# Side-chain replacements in a minibinder against SsrA-binding protein

The target was bacterial SsrA-binding protein: MAKSPSSTIAVNKRARFEYHLDERIEAGIALEGWEVKALRAGKIQFGESYVLLKNGEAFLFGCLITPLTSASTHVKADPMRNRRLLLHRREIDRLIGFVERKGQTIVPTAMYWKKGKVKVEIAIARGKQTHDKRRAQKDRDWARQKSRLLKNSA

The starting design was a 70-residue minibinder: EEFDFDVEDPAFRLQLKAHVRHLYRTLRARSGGKLSAEERLQYRSQLKFFREYMRPASYRRLRAAFEAVQ

Here is the predicted structure of the unmutated complex.
């Protein structure tokens, strides 16, 4: 179980809330030594991350990994650098096709240890069409319930 | 809304459009609010990255939204 609590580095909770997650793909990730050490210490903010496809390659963008204070002074540690995702060419070509279709995107969903290496799960995702409809219906229902003195934002 | 990019790669351009729009809306929603140190670093780095691919007027609009948050 690659995503057991002891192996998990980070989970992107907003991805599951905002999207229907279709196909999931496990990617490697090209990390520097200081980044691996920082991940072992839990120094990561994953929830604002994206998957970018550029020049036939895939990148994890917007993932903040904070260097440990013990990091070598000779290492240029950019906490927000783009990190190359390691995928088969066939997988990258599929992802490019999905992005070019309207309404589909690629979201990073989890980061975890697997056999001593860091892996990133990414997913092909569609926005939840019923999200706004469910919210609008929920707002109407809460408006009726709020006449009974319970108020939520709408 | 609409932001202009100087990018030839169609998939990358579509992703940039979506991500810049998301960042802009996030920053507008936070206008007058306060960012944590980590959030400020994240958004500043995204701005630096997007600047390389955005037309100047579009970047200035995005940057102004960032400057409106403490």
């Amino acid at each position: 179980m690659a995503k057991s609590p002891s192996s998990t580095i980070a989970v992107n909770k907003r991805a599951r809330f905002e999207y229907h997650l279709d196909e999931r793909i496990e990617a490697g990730i090209a990390l520097e030594g200081w980044e691996v050490k920082a991940l072992r210490a839990g120094k990561i903010q994953f929830g604002e991350s994206y998957v970018l496809l550029k020049n036939g390659e895939a990148f994890l963008f917007g993932c903040l990994i904070t260097p440990l204070t013990s990091a070598s002074t000779h290492v240029k540690a950019d906490p927000m650098r783009n990190r190359r995702l390691l995928l088969h060419r066939r997988e990258i070509d599929r992802l490019i096709g999905f992005v070019e279709r309207k309404g589909q995107t690629i979201v990073p969903t989890a980061m975890y240890w697997k056999k001593g290496k860091v892996k990133v799960e990414i997913a092909i995702a569609r926005g939840k069409q019923t999200h706004d409809k469910r919210r609008a219906q929920k707002d109407r229902d809460w408006a009726r319930q709020k006449s009974r003195l319970l108020k939520n934002s709408a | 809304e609409e932001f202009d990019f100087d990018v030839e790669d169609p998939a990358f351009r579509l992703q940039l459009k979506a991500h810049v729009r998301h960042l802009y809306r996030t920053l507008r929603a936070r206008s007058g609010g306060k960012l944590s140190a980590e959030e400020r670093l994240q958004y500043r780095s995204q701005l630096k990255f997007f600047r390389e691919y955005m037309r100047p007027a579009s970047y200035r609009r995005l940057r102004a939204a960032f400057e409106a948050v403490q």

The site centred on target strand residues Y50 to K54 and F61, bordered by helical residues E18, V99 and E100 and loop residues Q45, L64 and M80. Binder helix 1 lay against the strand and V99, with its Q15 hydrogen-bonded to the backbone of target V51 and L53. Binder helix 2 covered target F61, L64 and M80.

All structures and binding effects were predicted by computation, and none was measured. Each mutant was compared with the template, the best design up to that point. Replacements always refer to the binder.

## The central strand and its flanks

H22R+E38D was expected to reduce affinity. Binder H22 had only grazed target E48 and Y50, whereas arginine formed a salt bridge with target E18 but approached the like-charged R14. Binder D38 kept target L64 and lost Q45. Hydrogen bonds from binder D9 and Q15 to the backbone of target N55 and V51 also disappeared, and these costs together may have outweighed the bridge.

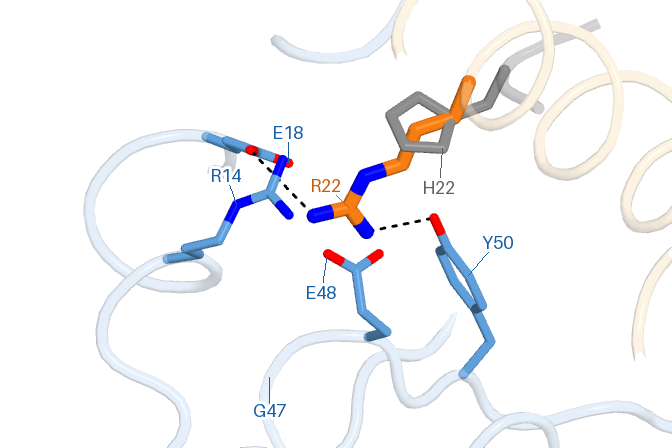
H22R near target R14 and E18, with the old side chain gray, the new one orange and target residues blue. In every panel, a dashed line is a polar contact in that particular model; only those that persist from model to model count as bonds in the text.

Q15L+Q42Y was expected to hurt binding severely, and the mutant could not be placed reliably. Leucine cannot reproduce the hydrogen bonds of binder Q15, while tyrosine added bulk where binder Q42 had met target E48, L64 and M80. Either could have been responsible.

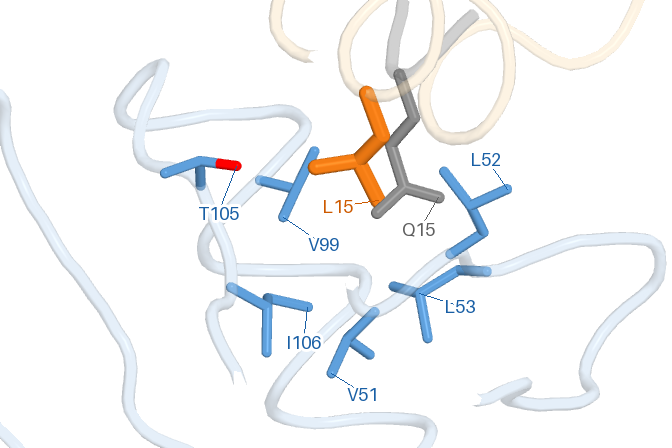
Q15L beside target V51, L52, L53 and V99.

A large loss of affinity was also expected from A11Y+S45F. Binder position 11 exchanged target V99 and E100 for I96, and F45 reached target F61 as well as M80. Despite gains elsewhere, the bonds to the target backbone at N55 and V51 were lost, suggesting that larger side chains disturbed the seating of helix 1.

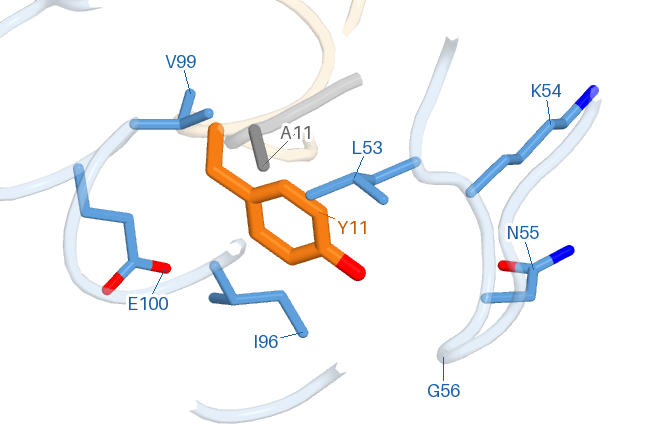
A11Y among target N55, I96, V99 and E100.

P10I+H19I was expected to enhance affinity and became the template. Binder I10 rested against target E100, which proline had scarcely reached, and I19 retained the contact with target Y50. Binder H22 gained a hydrogen bond to target E18. A nonpolar side chain plausibly suited the tyrosine ring, although neither replacement was tested alone.

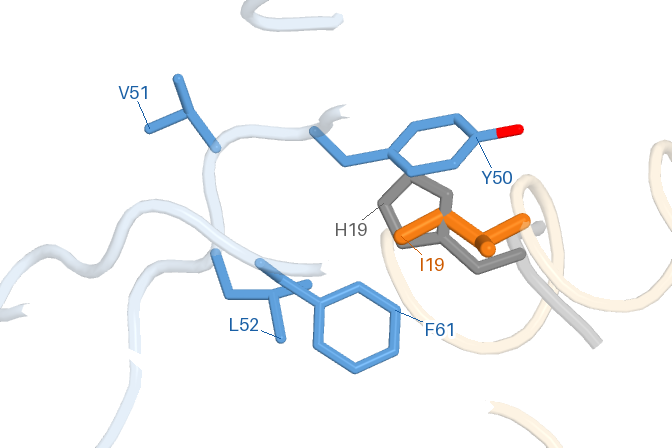
H19I beside target Y50, L52 and F61.

F12Q+H22D+Q46L+Y53S was expected to hurt binding. Binder Q12 lost target L52, and S53 gave up the hydrogen bond to target K54. Binder D22 bonded to target Y19 but brought negative charge near E18. Although binder L46 added target M80 to its F61 contact, this apparently could not offset the repulsion and thinner coverage of the strand.

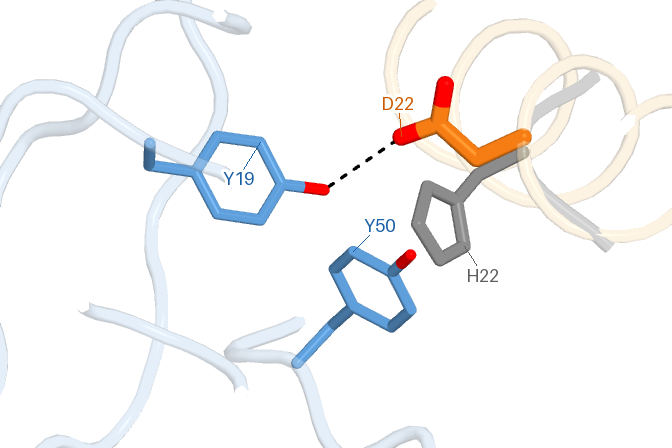
H22D near target Y19 and Y50, with the old binder laid onto the new pose.

Little change in affinity was expected from A11L+H22K, so the template stood. Binder K22 replaced histidine's hydrogen bonds with a salt bridge to target E18, and L11 touched target I96 and V99 but left E100. Several helix 1 contacts lapsed, including the bond to target V51, perhaps cancelling any benefit of the charge pair.

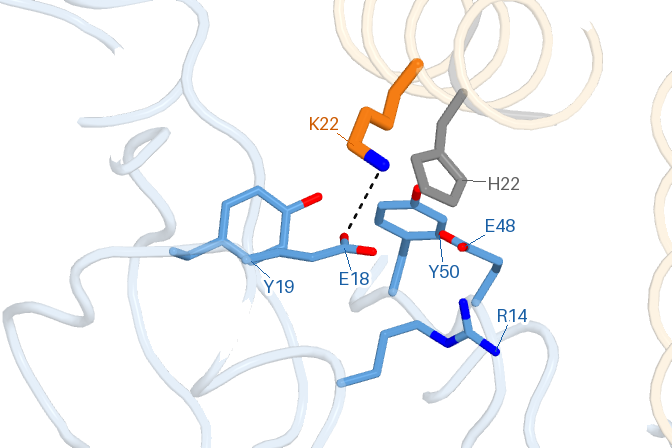
H22K among target R14, E18, Y19 and Y50.

I10H+L14M+Q15F+L41N was expected to reduce affinity sharply. No dependable binding arrangement emerged, so the new contacts were unknown. Binder I10 and L14 had touched target E100 and V99, while L41 was peripheral. Removal of the binder's Q15 amide was again a plausible cause, since phenylalanine cannot satisfy backbone polar groups.

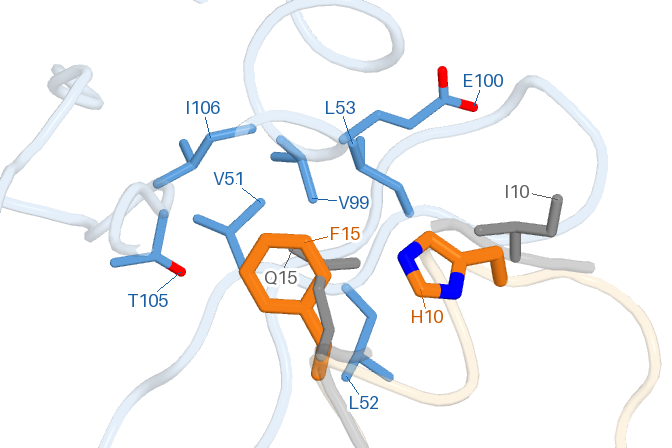
Q15F and I10H with target V51, L53, V99 and E100.

For A11E+Q15I+E38D+F50W, the expected loss was likewise large. The binder shifted, and its I15 kept only target V99, abandoning the strand. Binder E11 sat near the like-charged target E100. These changes probably outweighed a new bond from binder D38 to target Q45, while binder W50 simply preserved contact with target F61.

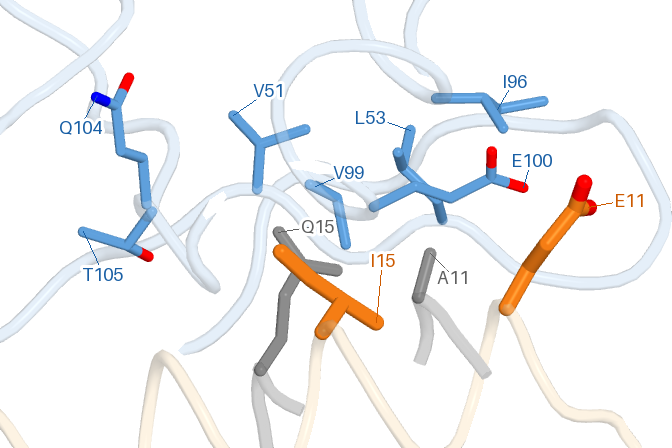
Q15I and A11E with target V51, L53, I96, V99 and E100.

## The hydrophobic patch and the polar rim

E38H+Q42V+Q46T+F49E was expected to hurt. In a shifted pose, binder H38 bonded to target Q45, V42 lost target L64, and T46 stayed on target F61. Binder E49 bonded to target N82 but no longer reached L52. New polar contacts seemed a poor exchange for coverage of these leucines.

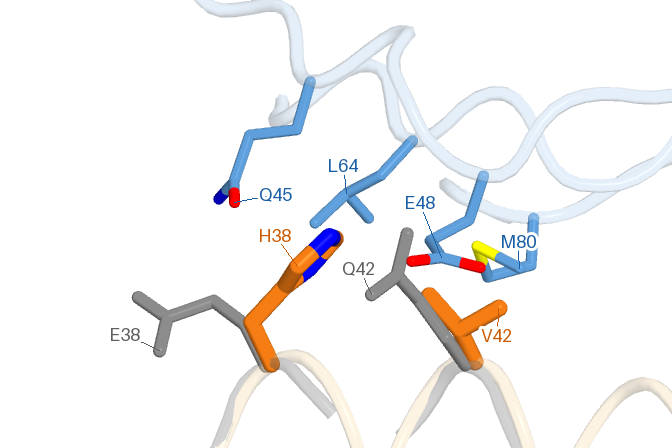
Q42V and E38H near target Q45, E48, L64 and M80, with the old binder laid onto the new pose.

Lower affinity was expected for H22W+S45W. Binder W22 lay against target R14 and E18 without histidine's hydrogen bonds to target E18 and Y50, and binder W45 touched only target M80, as serine had. The large rings may have sacrificed polar pairing for little useful packing.

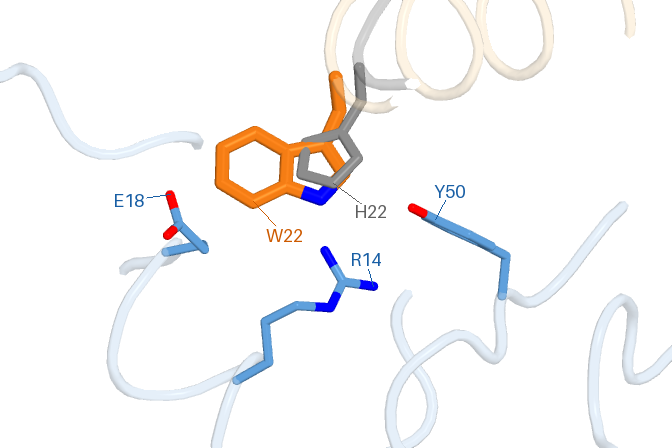
H22W beside target R14, E18 and Y50.

Q15Y+Q42S was expected to hurt greatly, and the complex could not be modelled with confidence. Tyrosine's hydroxyl sits beyond a rigid ring and probably could not imitate the way a glutamine amide pairs with backbone. Serine also offered less reach toward target L64 and M80.

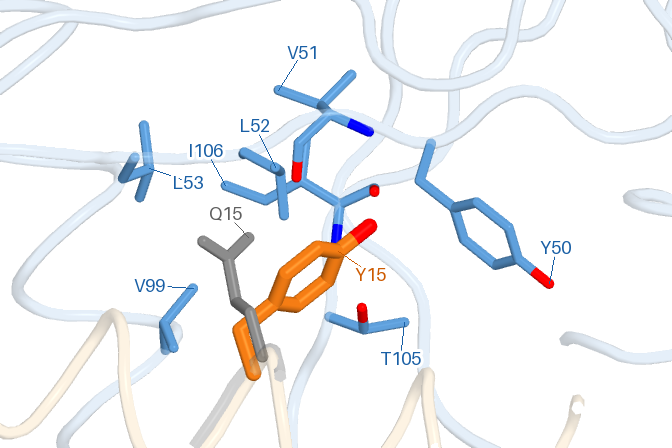
Q15Y near target V51, L53 and V99, with the mutant laid onto the template's pose.

A11H+F12Q was expected to reduce affinity. Binder H11 bonded to target E100, but Q12 lost target L52 and hardly met K54. The binder moved, and its D9, I10 and L14 each lost a contact. Crowding at position 11 or lost nonpolar surface at position 12 could explain the result.

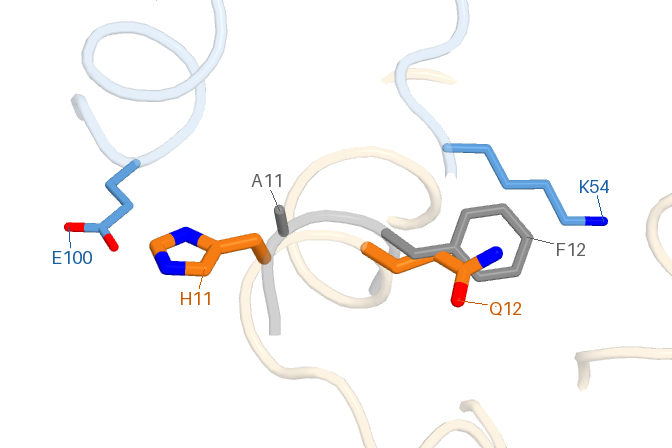
A11H and F12Q with target K54 and E100, with the old binder laid onto the new pose.

D4E+F50Y was expected to neither help nor hurt, and was not retained. Binder position 4 made no lasting contact in either form. At binder position 50, tyrosine met target F61 as phenylalanine had, suggesting that the hydroxyl mattered little.

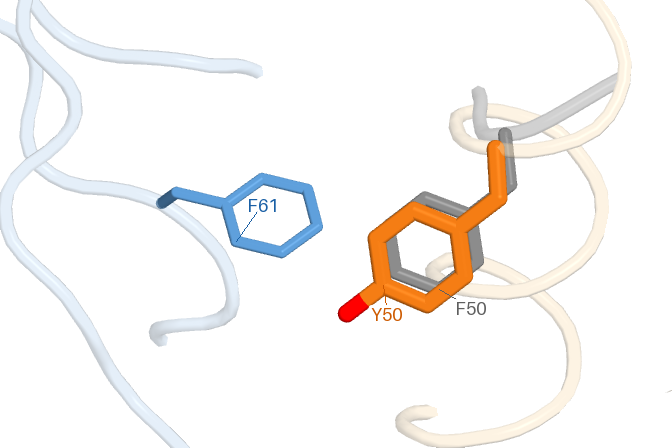
F50Y against target F61.

H22R+Q42M was expected to help, and both replacements were carried forward. The pose shifted, with binder R22 forming a salt bridge to target E18 and leaning on Y19. Binder M42 kept target L64 and M80 and added G47, a setting that plausibly suited a flexible, nonpolar chain. Arginine had fared worse alongside E38D on the starting design, so the gain may have come from methionine or the altered context.

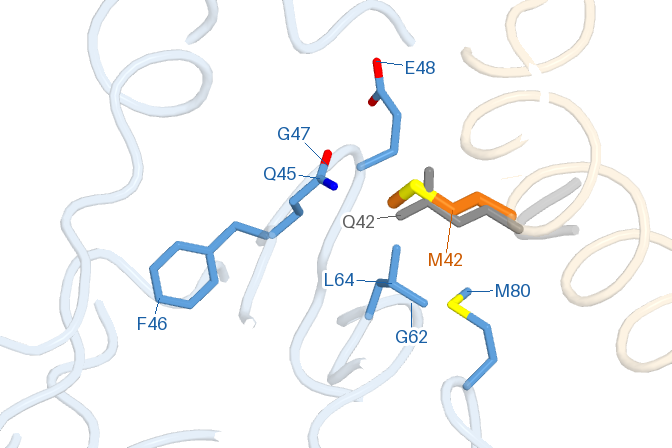
Q42M among target G47, E48, L64 and M80.

## The start of helix 1 and the face of helix 2

I10L+F12V+E38R+S45N was expected to weaken binding. Binder L10, V12 and N45 kept their respective target partners E100, K54 and M80, but binder R38 touched target Q45 without the former hydrogen bond. The binder also shifted and lost its bonds to the backbone of target N55 and V51, which suggested poorer overall seating.

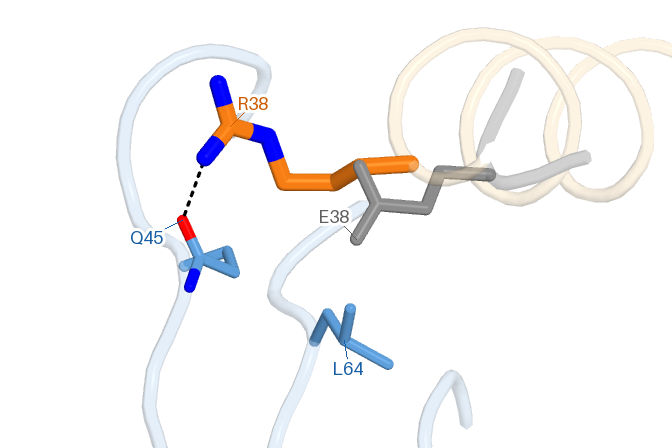
E38R beside target Q45 and L64.

Affinity was expected to stay about level with F12L+I19V+R30K+E39Q, leaving the template unchanged. Binder L12 reached target L52 in addition to K54, and V19 still met target Y50. Smaller hydrophobic residues thus appeared adequate at both sites. Binder positions 30 and 39 had no persistent contacts before or after.

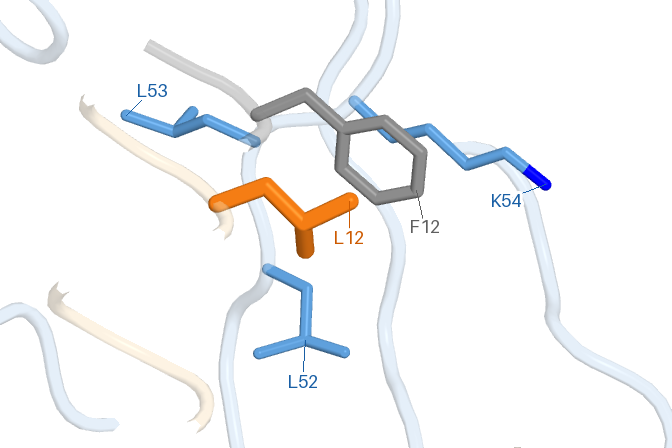
F12L beside target L52, L53 and K54.

I10N+E38D+Q46M+R61K was expected to enhance affinity and became the template. Binder N10 added a hydrogen bond to target E100, and D38 kept the bond to target Q45 while touching L64. Binder M46 gave up a bond to the backbone of target E48 but remained on F61, where sulfur could pack favorably against the ring. Binder position 61 made no steady contact, so the gain probably arose among the other three replacements.

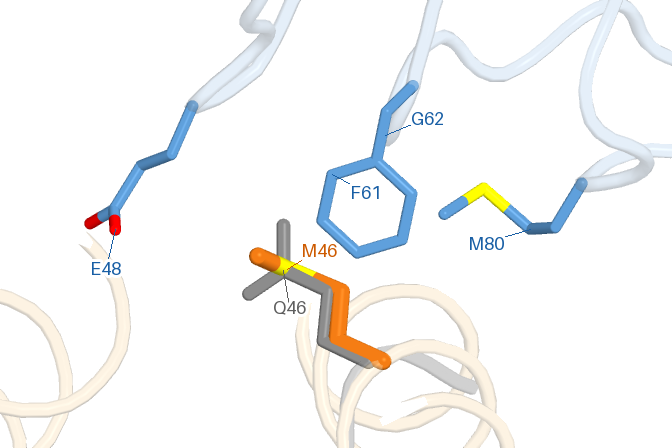
Q46M among target E48, F61 and M80.

A11N+F49N was expected to hurt. Binder N11 left target E100 for V99 and bonded to the backbone of I96, while binder D9 and N10 lost their hydrogen bonds. Binder N49 kept target F61 but lost L52, presumably being too short and polar to span both.

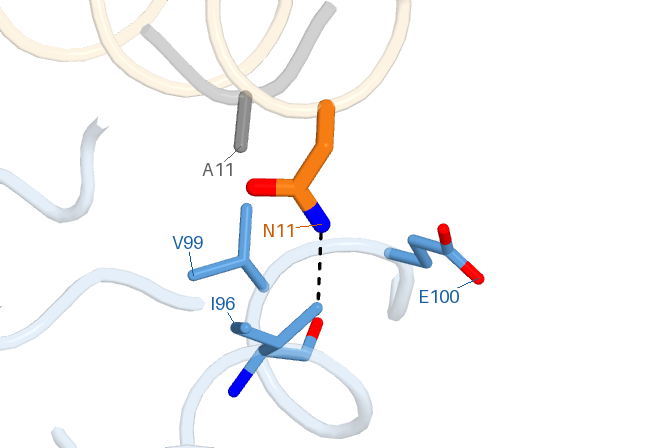
A11N near target I96, V99 and E100.

No appreciable change was expected from F12L+S45A, which was not adopted. Binder L12 again added target L52, and A45 touched target M80 as serine had, suggesting that the serine hydroxyl was dispensable.

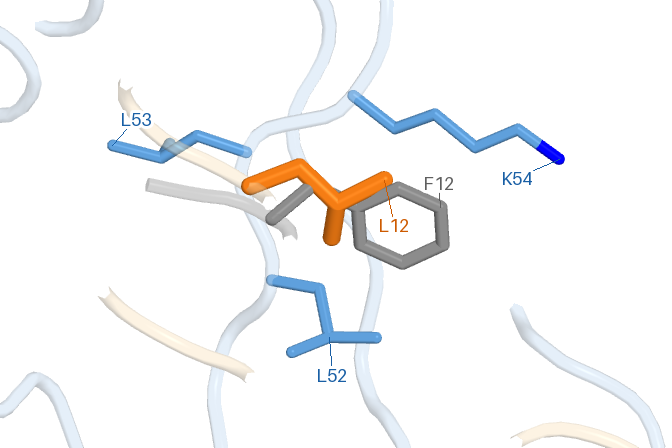
F12L with target residues L52 to K54.

## The interface as a whole

The best design carried P10N+H19I+H22R+E38D+Q42M+Q46M+R61K and was expected to bind far better than the starting design.

Its sequence was: EEFDFDVEDNAFRLQLKAIVRRLYRTLRARSGGKLSADERLMYRSMLKFFREYMRPASYRKLRAAFEAVQ

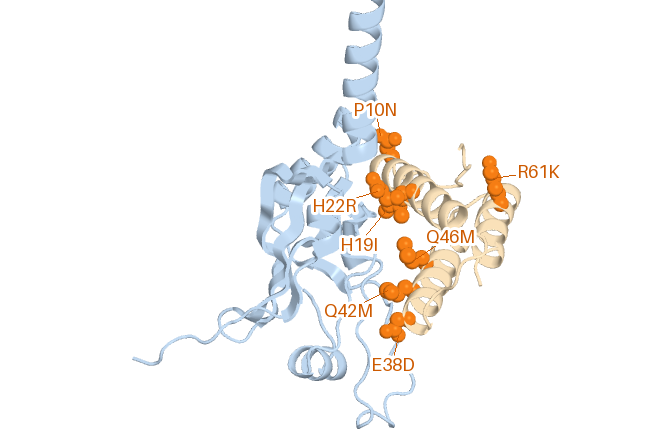
The final complex, with the target pale blue, the binder pale orange and side chains that differ from the start as orange spheres.

On binder helix 1, the predictions favored glutamine at position 15, paired with the backbone of target V51 and L53. Every mutant lacking it fared far worse, although each carried other replacements. Around it they favored a small residue at 11 and hydrophobic residues at 12 and 19, facing target K54 and Y50. At the edges, the preferred design paired binder N10 with target E100 and binder R22 with target E18, and kept the bond from binder D9 to target N55.

On binder helix 2, they favored nonpolar coverage of target L52, F61, L64 and M80, supplied by methionines at 42 and 46, phenylalanine at 49 and an aromatic ring at 50. A small residue sufficed at 45, while binder D38 and Y53 provided hydrogen bonds to target Q45 and K54.

The features to avoid, inferred from combined replacements, were loss of binder Q15, aromatic bulk at 11 or 45, polar residues at 12 or 49, and acidic residues at 11 or 22, beside the target's glutamates. New contacts at the rim did not generally compensate, in predicted affinity, for a poorer fit along the central strand.